Biochemist: The target is a bacterial family 12 glycosyl hydrolase. What is the site like?

Structural biologist: It spans strands rich in acidic and aromatic residues, plus neighbouring loops. All structures and outcomes here come from computation, not measurement.

Biochemist: The target sequence is: MAPRTRTTRTRTLTALLAPALALGATVGLASAPAQAAVWNTCDQWGNTTLNGYTLYNNIWGSGAGSQCVWANSGTNWGVWADHPDTGGIKSYPNAKKVIDKPISALSSLTSSYDVTVPSSGAYNTSYDIWDTDYDYEIMLWVNHHGAVGPLGTSQGTVSLGGHTWNVYKGDNGANEVFSFLRTSDSDSGTVNILPILKWIKDTKGWMGDETIGDVQFGYEITSSAGGLDFRTDRLTVSGG

Our starting 76-residue helical minibinder is: MERFFEKLKDLAGLSPEKRPEKFSEFLDENFDDEDTSDDDIKAFKAALKYVMEENGNPQLEQLFEQFLRYARHLRI

Folding the sequences together gives this model.
């Protein structure tokens, strides 16, 4: 039997229930600001609309394990996820903002984010943007961890929307997928999305003047064994 | 394509509480990362889109997007 010389990593009950602020025997476990959320669910397809965002737990199928999402608002929410390290995606908890405008009719589309994400597991933190016909999926990966990667083949590097991206182009059999991976991962930032959409449309000709259905922001989680916390400390998605 | 329609109609007829598990079972039974053709993906997308539009069921919209993510991961 292997030697058991491990440091005791005791997770206190309060660590999972508290944001980074309060601690101590105060708890009521309810003293944690994030855990005093106005809404939560562990249901696979549980969802709610808060502050103009629809939040989804969005767990993938049987065998994914457990996940619970909580929210103070559509722009301040988080998820605890315990997904086995068995390969394959397990979930995409997200906040969705409806756009419903053609690219040519948008004068702006901008988002800011501030997240707290694990230093373990396999995941990406990403925007997922769909046209209303579901012909094109545009993903913007602002950070990632572990063995995850985009669909398709590299198209090189481009500076767009305030950042530099490694670009990938692929097809899943039903729609095209364009993935933009930040060359320098960050847990906070501002992304000007519209120039990216216009580059795809006008510079590359990869899509037409599509009607953008929505912008989703969340965590595409492949593994989080033992329970990991993902937190959206702030999010804005603005456009028109 | 016709058998996808019948199965999806059966799923849409289930209570909201039962649909997620039954859809997951259906995906596990009918799709895998080595044998699923692009034609199968297209046929299921078309069938699911049709059922979603006919029923106006919000859960079926979640299924649709989840299936398209599933298809992306089959190709990674």
């Amino acid at each position: 039997m292997a030697p058991r010389t491990r440091t005791t990593r005791t997770r206190t009950l309060t660590a999972l229930l508290a944001p980074a602020l309060a601690l101590g025997a105060t708890v009521g476990l309810a003293s944690a600001p994030a855990q005093a959320a106005v809404w939560n669910t562990c249901d696979q397809w549980g969802n709610t609309t808060l502050n103009g965002y629809t939040l989804y737990n969005n767990i993938w199928g049987s065998g994914a394990g457990s996940q619970c999402v909580w929210a103070n608002s559509g722009t301040n929410w988080g998820v605890w996820a315990d997904h086995p390290d068995t390969g394959g995606i397990k979930s995409y908890p997200n906040a969705k903002k409806v756009i419903d405008k053609p690219i040519s009719a948008l004068s702006s589309l901008t988002s800011s984010y501030d997240v707290t994400v694990p230093s373990s597991g396999a995941y990406n933190t990403s925007y997922d943007i769909w046209d209303t016909d579901y012909d094109y999926e545009i993903m913007l990966w602002v950070n990632h961890h572990g063995a995850v990667g985009p669909l398709g083949t590299s198209q090189g590097t481009v500076s767009l929307g305030g950042h530099t991206w490694n670009v990938y182009k692929g097809d899943n059999g039903a729609n095209e997928v364009f993935s933009f991976l930040r060359t320098s991962d960050s847990d906070s930032g501002t992304v000007n999305i519209l120039p990216i959409l216009k580059w795809i449309k006008d510079t590359k000709g990869w899509m037409g003047d599509e009607t953008i259905g929505d912008v989703q922001f969340g965590y595409e989680i492949t593994s989080s064994a033992g329970g990991l916390d993902f937190r959206t400390d702030r999010l804005t998605v603005s456009g028109g | 394509m016709e058998r996808f329609f019948e199965k999806l109609k059966d799923l849409a007829g289930l209570s909201p509480e039962k649909r997620p598990e039954k859809f997951s079972e259906f995906l596990d039974e009918n799709f895998d990362d080595e044998d699923t053709s692009d034609d199968d993906i297209k046929a299921f997308k078309a069938a699911l889109k049709y059922v979603m539009e006919e029923n106006g069921n919000p859960q079926l919209e979640q299924l649709f997007e989840q299936f398209l993510r599933y298809a992306r991961h089959l190709r990674i």

Each variant makes swaps in the reference, the best binder so far. What happens with F23K, K45I, L68M and R72N?

Structural biologist: Binder Phe23 touches target Trp45, Lys45 hydrogen-bonds to the target backbone, and Leu68 rests against target Trp130 and Tyr134. Arg72, in helix 4, forms salt bridges with target Glu137 and Glu220. Predicted affinity is much lower, and no reliable pose emerges. Losing those bridges may contribute, though no swap is isolated.

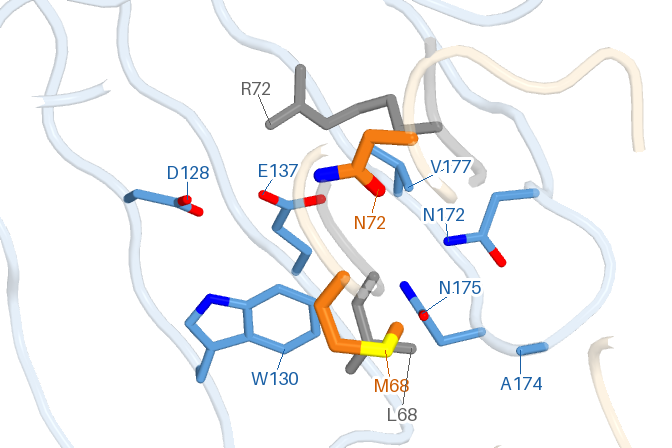
R72N and L68M overlaid on the earlier pose near target Trp130 and Glu137, with old side chains gray, new ones orange and target residues blue. Here and below, any dashes link polar atoms that lie close in one sampled model; the description keeps to bonds found in a majority of the models.

Biochemist: What about E65N and A71V?

Structural biologist: In helix 4, Glu65 pairs with target Lys96 and hydrogen-bonds to Tyr134 and Gln216, while Ala71 touches target Asn172. This is expected to be a far weaker binder, and it cannot be placed with confidence. Lost charge or crowding by valine could be responsible.

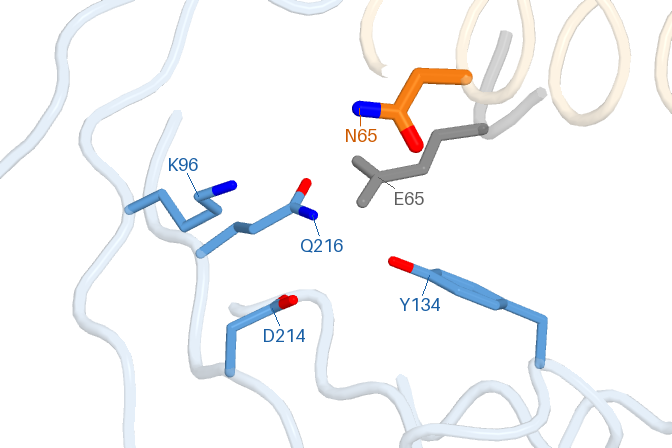
E65N beside target Lys96, Tyr134 and Gln216.

Biochemist: And F23K with F64G?

Structural biologist: The phenylalanines, in helices 2 and 4, lie against target Trp45 and Tyr134 respectively. The pair of swaps is expected to reduce affinity. Lys23 still reaches Trp45, but Gly64 makes no lasting contact. Less aromatic packing, or a helix loosened by glycine, may explain it.

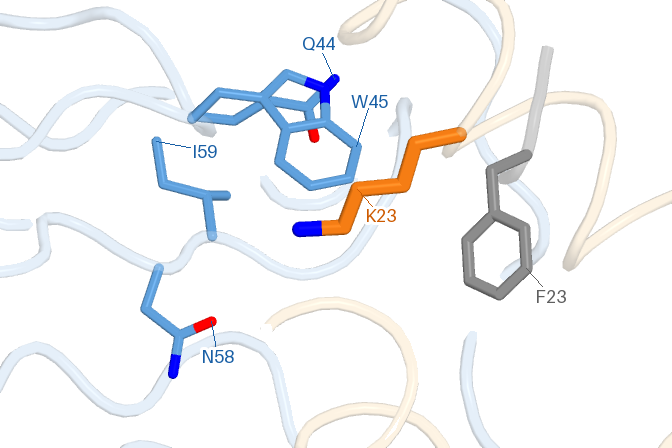
F23K near target Gln44 and Trp45.

Biochemist: How do D38S, Q62K, R69L and H73Y fare?

Structural biologist: Asp38 touches target Gly173, and Gln62 meets target Trp45 and Tyr56. Arg69 forms a salt bridge with target Asp128, and His73 hydrogen-bonds to target Glu220. The variant is a much poorer predicted binder, with no dependable pose. One suspect is leucine's inability to pair with Asp128.

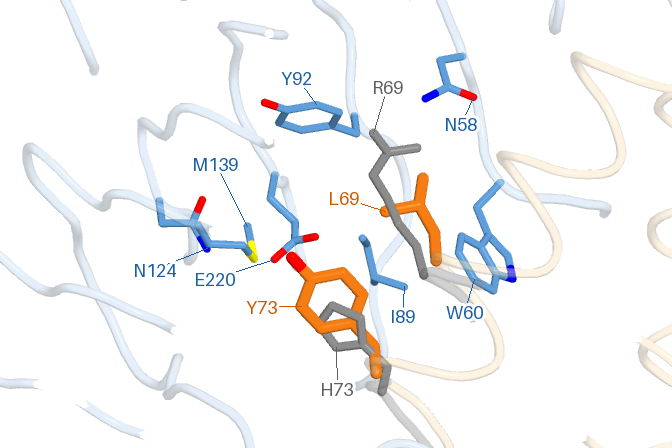
R69L and H73Y overlaid on the earlier pose near target Trp60, Tyr92 and Glu220.

Biochemist: What of S24N, I41V, E65I and I76M?

Structural biologist: Besides Glu65's polar network, these involve Ser24 against target Gly61, Ile41 against target Gly173 and Ala174, and the terminal Ile76 against target Pro150 and Leu151. Predicted affinity is lower. Asn24 and Val41 keep their contacts, but Ile65 retains only Tyr134 packing and Met76 only Leu151. The missing polar bonds are a plausible cause.

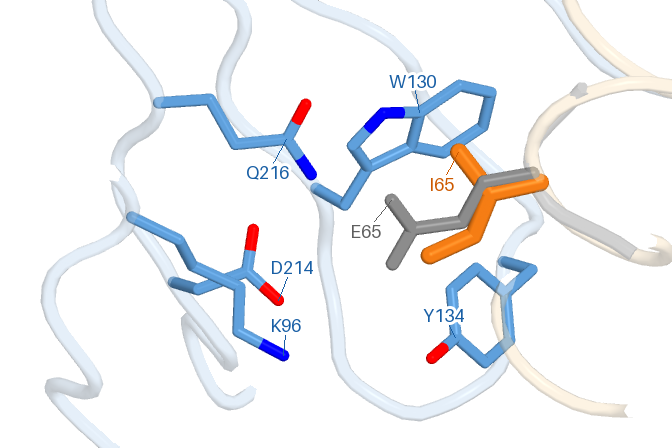
E65I near target Lys96, Tyr134 and Gln216.

Biochemist: And R19A, I41V, Q59G and R75E?

Structural biologist: Arg19 has no regular partner, Ile41 meets the target's Gly173 loop, Gln59 touches target Trp45, and Arg75 lies along target Leu151 and Asn172. These swaps are expected to reduce affinity greatly. No trustworthy pose shows why, though replacing a positive charge with a negative one may suit this acidic site poorly.

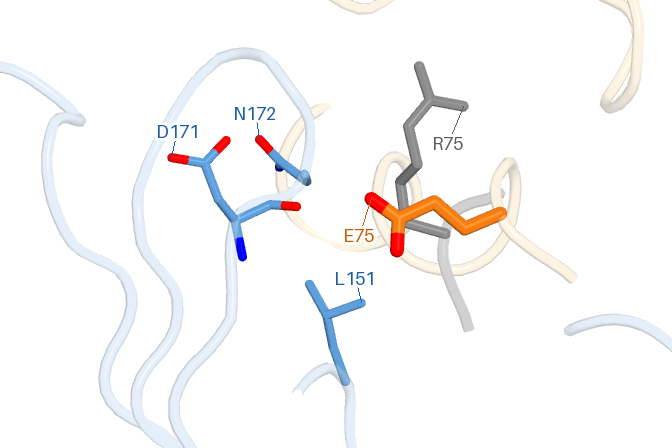
R75E overlaid on the earlier pose near target Leu151, Asp171 and Asn172.

Biochemist: What do F64Y, Y70F, A71G and R72K do?

Structural biologist: Phe64, Tyr70 and Ala71 touch target Tyr134, Trp60 and Asn172 respectively, and Arg72 bridges the target glutamates. Predicted affinity is far lower, and the placement is uncertain. Lysine keeps the charge but lacks arginine's reach and broad hydrogen-bonding tip, which may matter. Glycine could also destabilize helix 4.

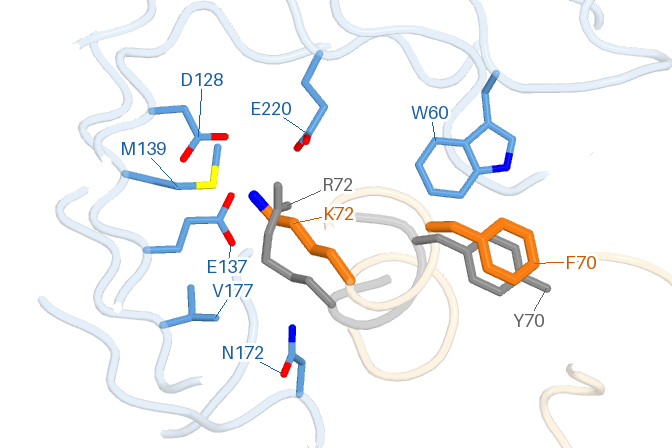
R72K and Y70F overlaid on the earlier pose near target Trp60, Glu137 and Glu220.

Biochemist: How about E65A, Q66K, Y70N and R72H?

Structural biologist: Glu65 and Arg72 supply salt bridges. Gln66 hydrogen-bonds to target Trp45 and, like Tyr70, touches target Trp60. This is a poorer predicted binder, so the start remains the reference. Ala65 and Asn70 disengage, Lys66 keeps Trp60, and His72 touches only target Asn172. The lost bridges probably hurt, although a pose survives without them.

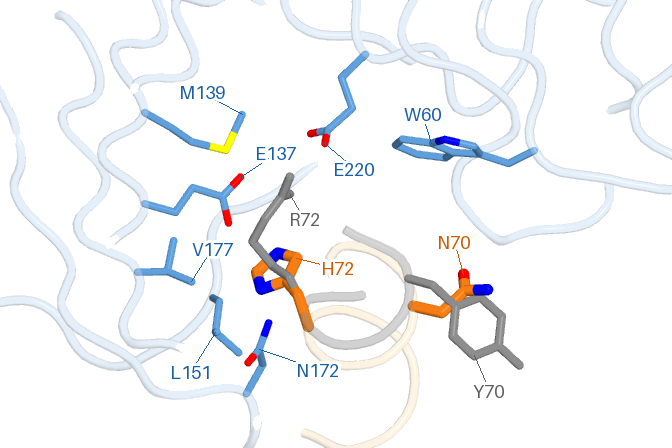
R72H and Y70N near target Trp60, Glu137, Asn172 and Glu220.

Biochemist: And Q66Y with R75K?

Structural biologist: Gln66 contacts those same tryptophans, and Arg75 lies against target Leu151 and Asn172. Predicted affinity is higher, making this the reference. Tyr66 rests on target Trp60 without the Trp45 hydrogen bond, Lys75 keeps arginine's contacts, and binder Tyr70 leaves Trp60. Ring-against-ring packing may be the gain, but either swap could contribute.

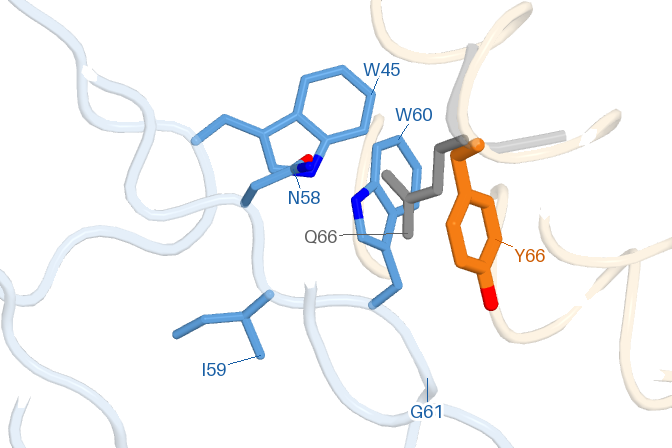
Q66Y beside target Trp45 and Trp60.

Biochemist: What comes of A46N, L63F, F64L and Y70K?

Structural biologist: Ala46 and Tyr70 have no persistent contact now, while Leu63 touches target Trp45 and Phe64 target Tyr134. The set is expected to enhance affinity and is carried forward. Phe63 and Leu64 keep those partners, Asn46 stays free, and Lys70 grazes target Trp60. Binder Lys45 gains a salt bridge to target Asp135, but that also appears in poorer variants. A larger ring against Trp45 might help.

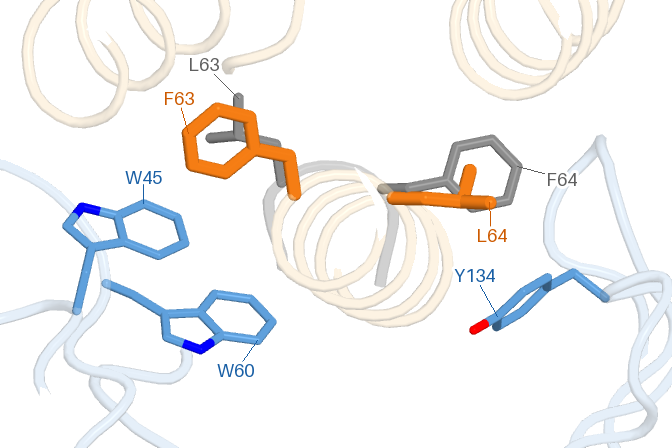
L63F and F64L near target Trp45 and Tyr134.

Biochemist: What about K42L, K45H, R69E and R72K?

Structural biologist: In helix 3, Lys42 brushes the target's Gly173 loop and Lys45 pairs with target Asp135. Both arginines also pair with target acids. A much weaker binder is expected, with no convincing pose. Removing positive charge and introducing glutamate near target Asp128 probably spoils the charge match.

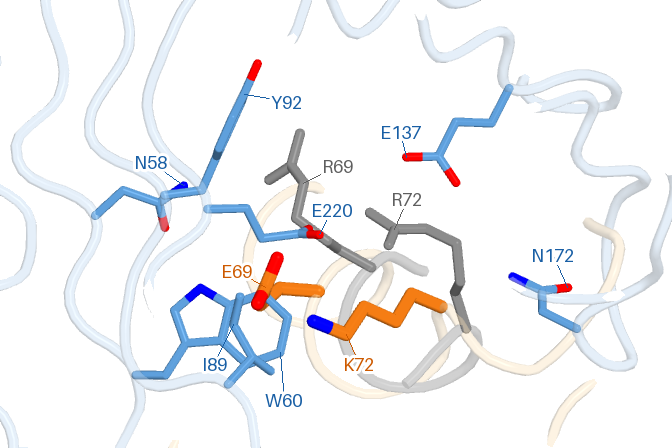
R72K and R69E overlaid on the earlier pose near target Trp60, Glu137 and Glu220.

Biochemist: And D38S, E61M, Y66H and R69Y?

Structural biologist: Asp38 touches target Gly173, Glu61 hydrogen-bonds to target Tyr134, Tyr66 lies against target Trp45 and Trp60, and Arg69 pairs with target Asp128. Predicted affinity is much lower. Ser38 and Met61 make only glancing contact, while His66 keeps both tryptophans. Tyr69 preserves arginine's contacts with target Trp60, Tyr92 and Gln216 but loses the salt bridge, suggesting that charge matters there.

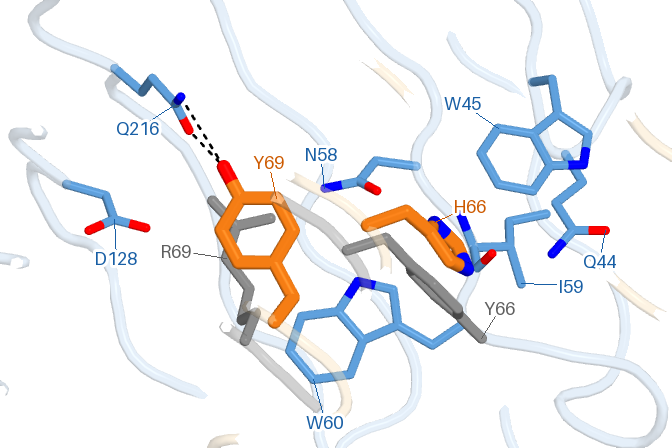
R69Y and Y66H near target Trp45, Trp60, Asp128 and Gln216.

Biochemist: How do I41V, K45I, K70M and K75L turn out?

Structural biologist: Ile41 and Lys75 touch the target loop spanning Asn172 to Ala174, Lys45 bonds to its backbone and to target Asp135, and Lys70 skims target Trp60. This is a far poorer predicted binder. The pose shifts: Val41 and Met70 lose contact, Ile45 scarcely reaches Ala174, and Leu75 lies along that loop. Val41 keeps its contacts in an earlier variant, so losing the lysines seems the likelier cause.

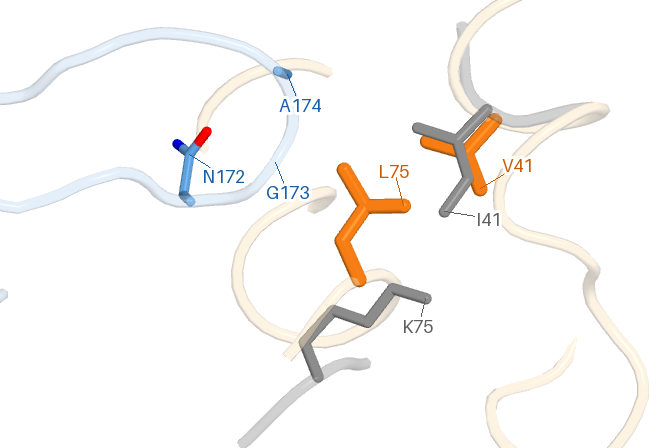
K75L and I41V near target Asn172, Gly173 and Ala174, with the old binder overlaid on the new pose.

Biochemist: What of F5I, S24L, E61R and H73D?

Structural biologist: Phe5, in helix 1, has no stable target contact, and Ser24 only brushes target Gln44 and Trp45. Glu61 and His73 hydrogen-bond to target Tyr134 and Glu220 respectively. This is expected to be a stronger binder and becomes the reference. Ile5 stays uninvolved, Leu24 settles against Trp45, Arg61 still bonds to Tyr134, and Asp73 bonds to the backbone of target Ile89. Extra nonpolar packing and that backbone bond may both help.

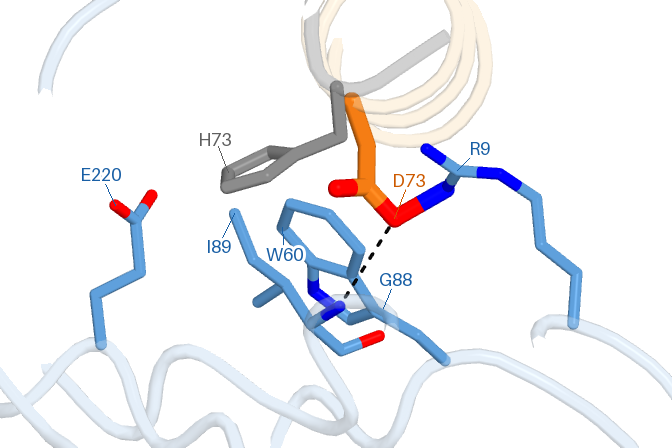
H73D near target Gly88, Ile89 and Glu220.

Biochemist: And K18E with I41T?

Structural biologist: Lys18, in helix 2, has no consistent partner, and Ile41 touches target Gly173 and Ala174. Predicted affinity is about unchanged, so the reference stays. Glu18 remains unengaged and Thr41 keeps only Gly173, suggesting some tolerance there.

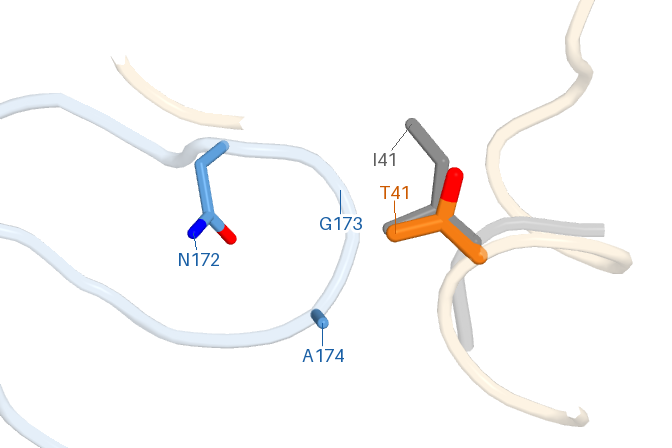
I41T beside target Gly173 and Ala174.

Biochemist: Which design is best overall?

Structural biologist: The one carrying F5I, S24L, A46N, E61R, L63F, F64L, Q66Y, Y70K, H73D and R75K. It is a far better predicted binder than the start, with a confidently modelled interface. Its sequence is: MERFIEKLKDLAGLSPEKRPEKFLEFLDENFDDEDTSDDDIKAFKNALKYVMEENGNPQLRQFLEYFLRKARDLKI

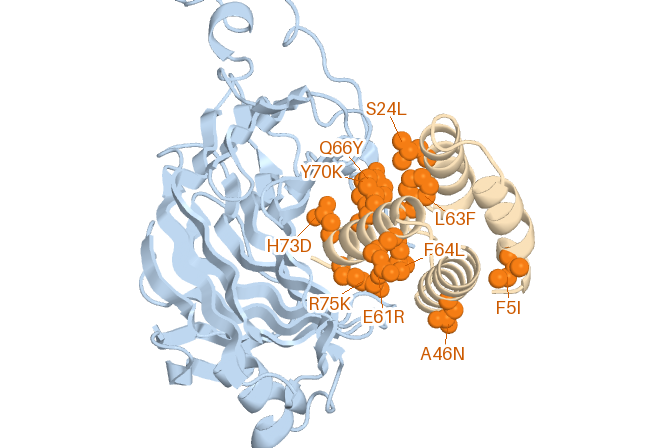
The final complex, with the target pale blue, the binder pale orange and side chains differing from the start as orange spheres.

Biochemist: So what does this target want from a binder?

Structural biologist: The predictions favor matched charges along helix 4: Glu65 for target Lys96, Arg69 for target Asp128, and Arg72 for target Glu137 and Glu220. From helix 3, Lys45 supports them by pairing with target Asp135.

Around these, they favor aromatic or nonpolar side chains: Phe23, Leu24 and Phe63 on target Trp45, Tyr66 on target Trp45 and Trp60, and Leu64 and Leu68 on target Tyr134. Asp73 suggests that an added acid can fit where it finds a backbone partner.

Because swaps come in groups, these preferences are inferences. Still, the predictions argue against putting glycine in helix 4 or replacing the salt-bridging residues, even with lysine for Arg72.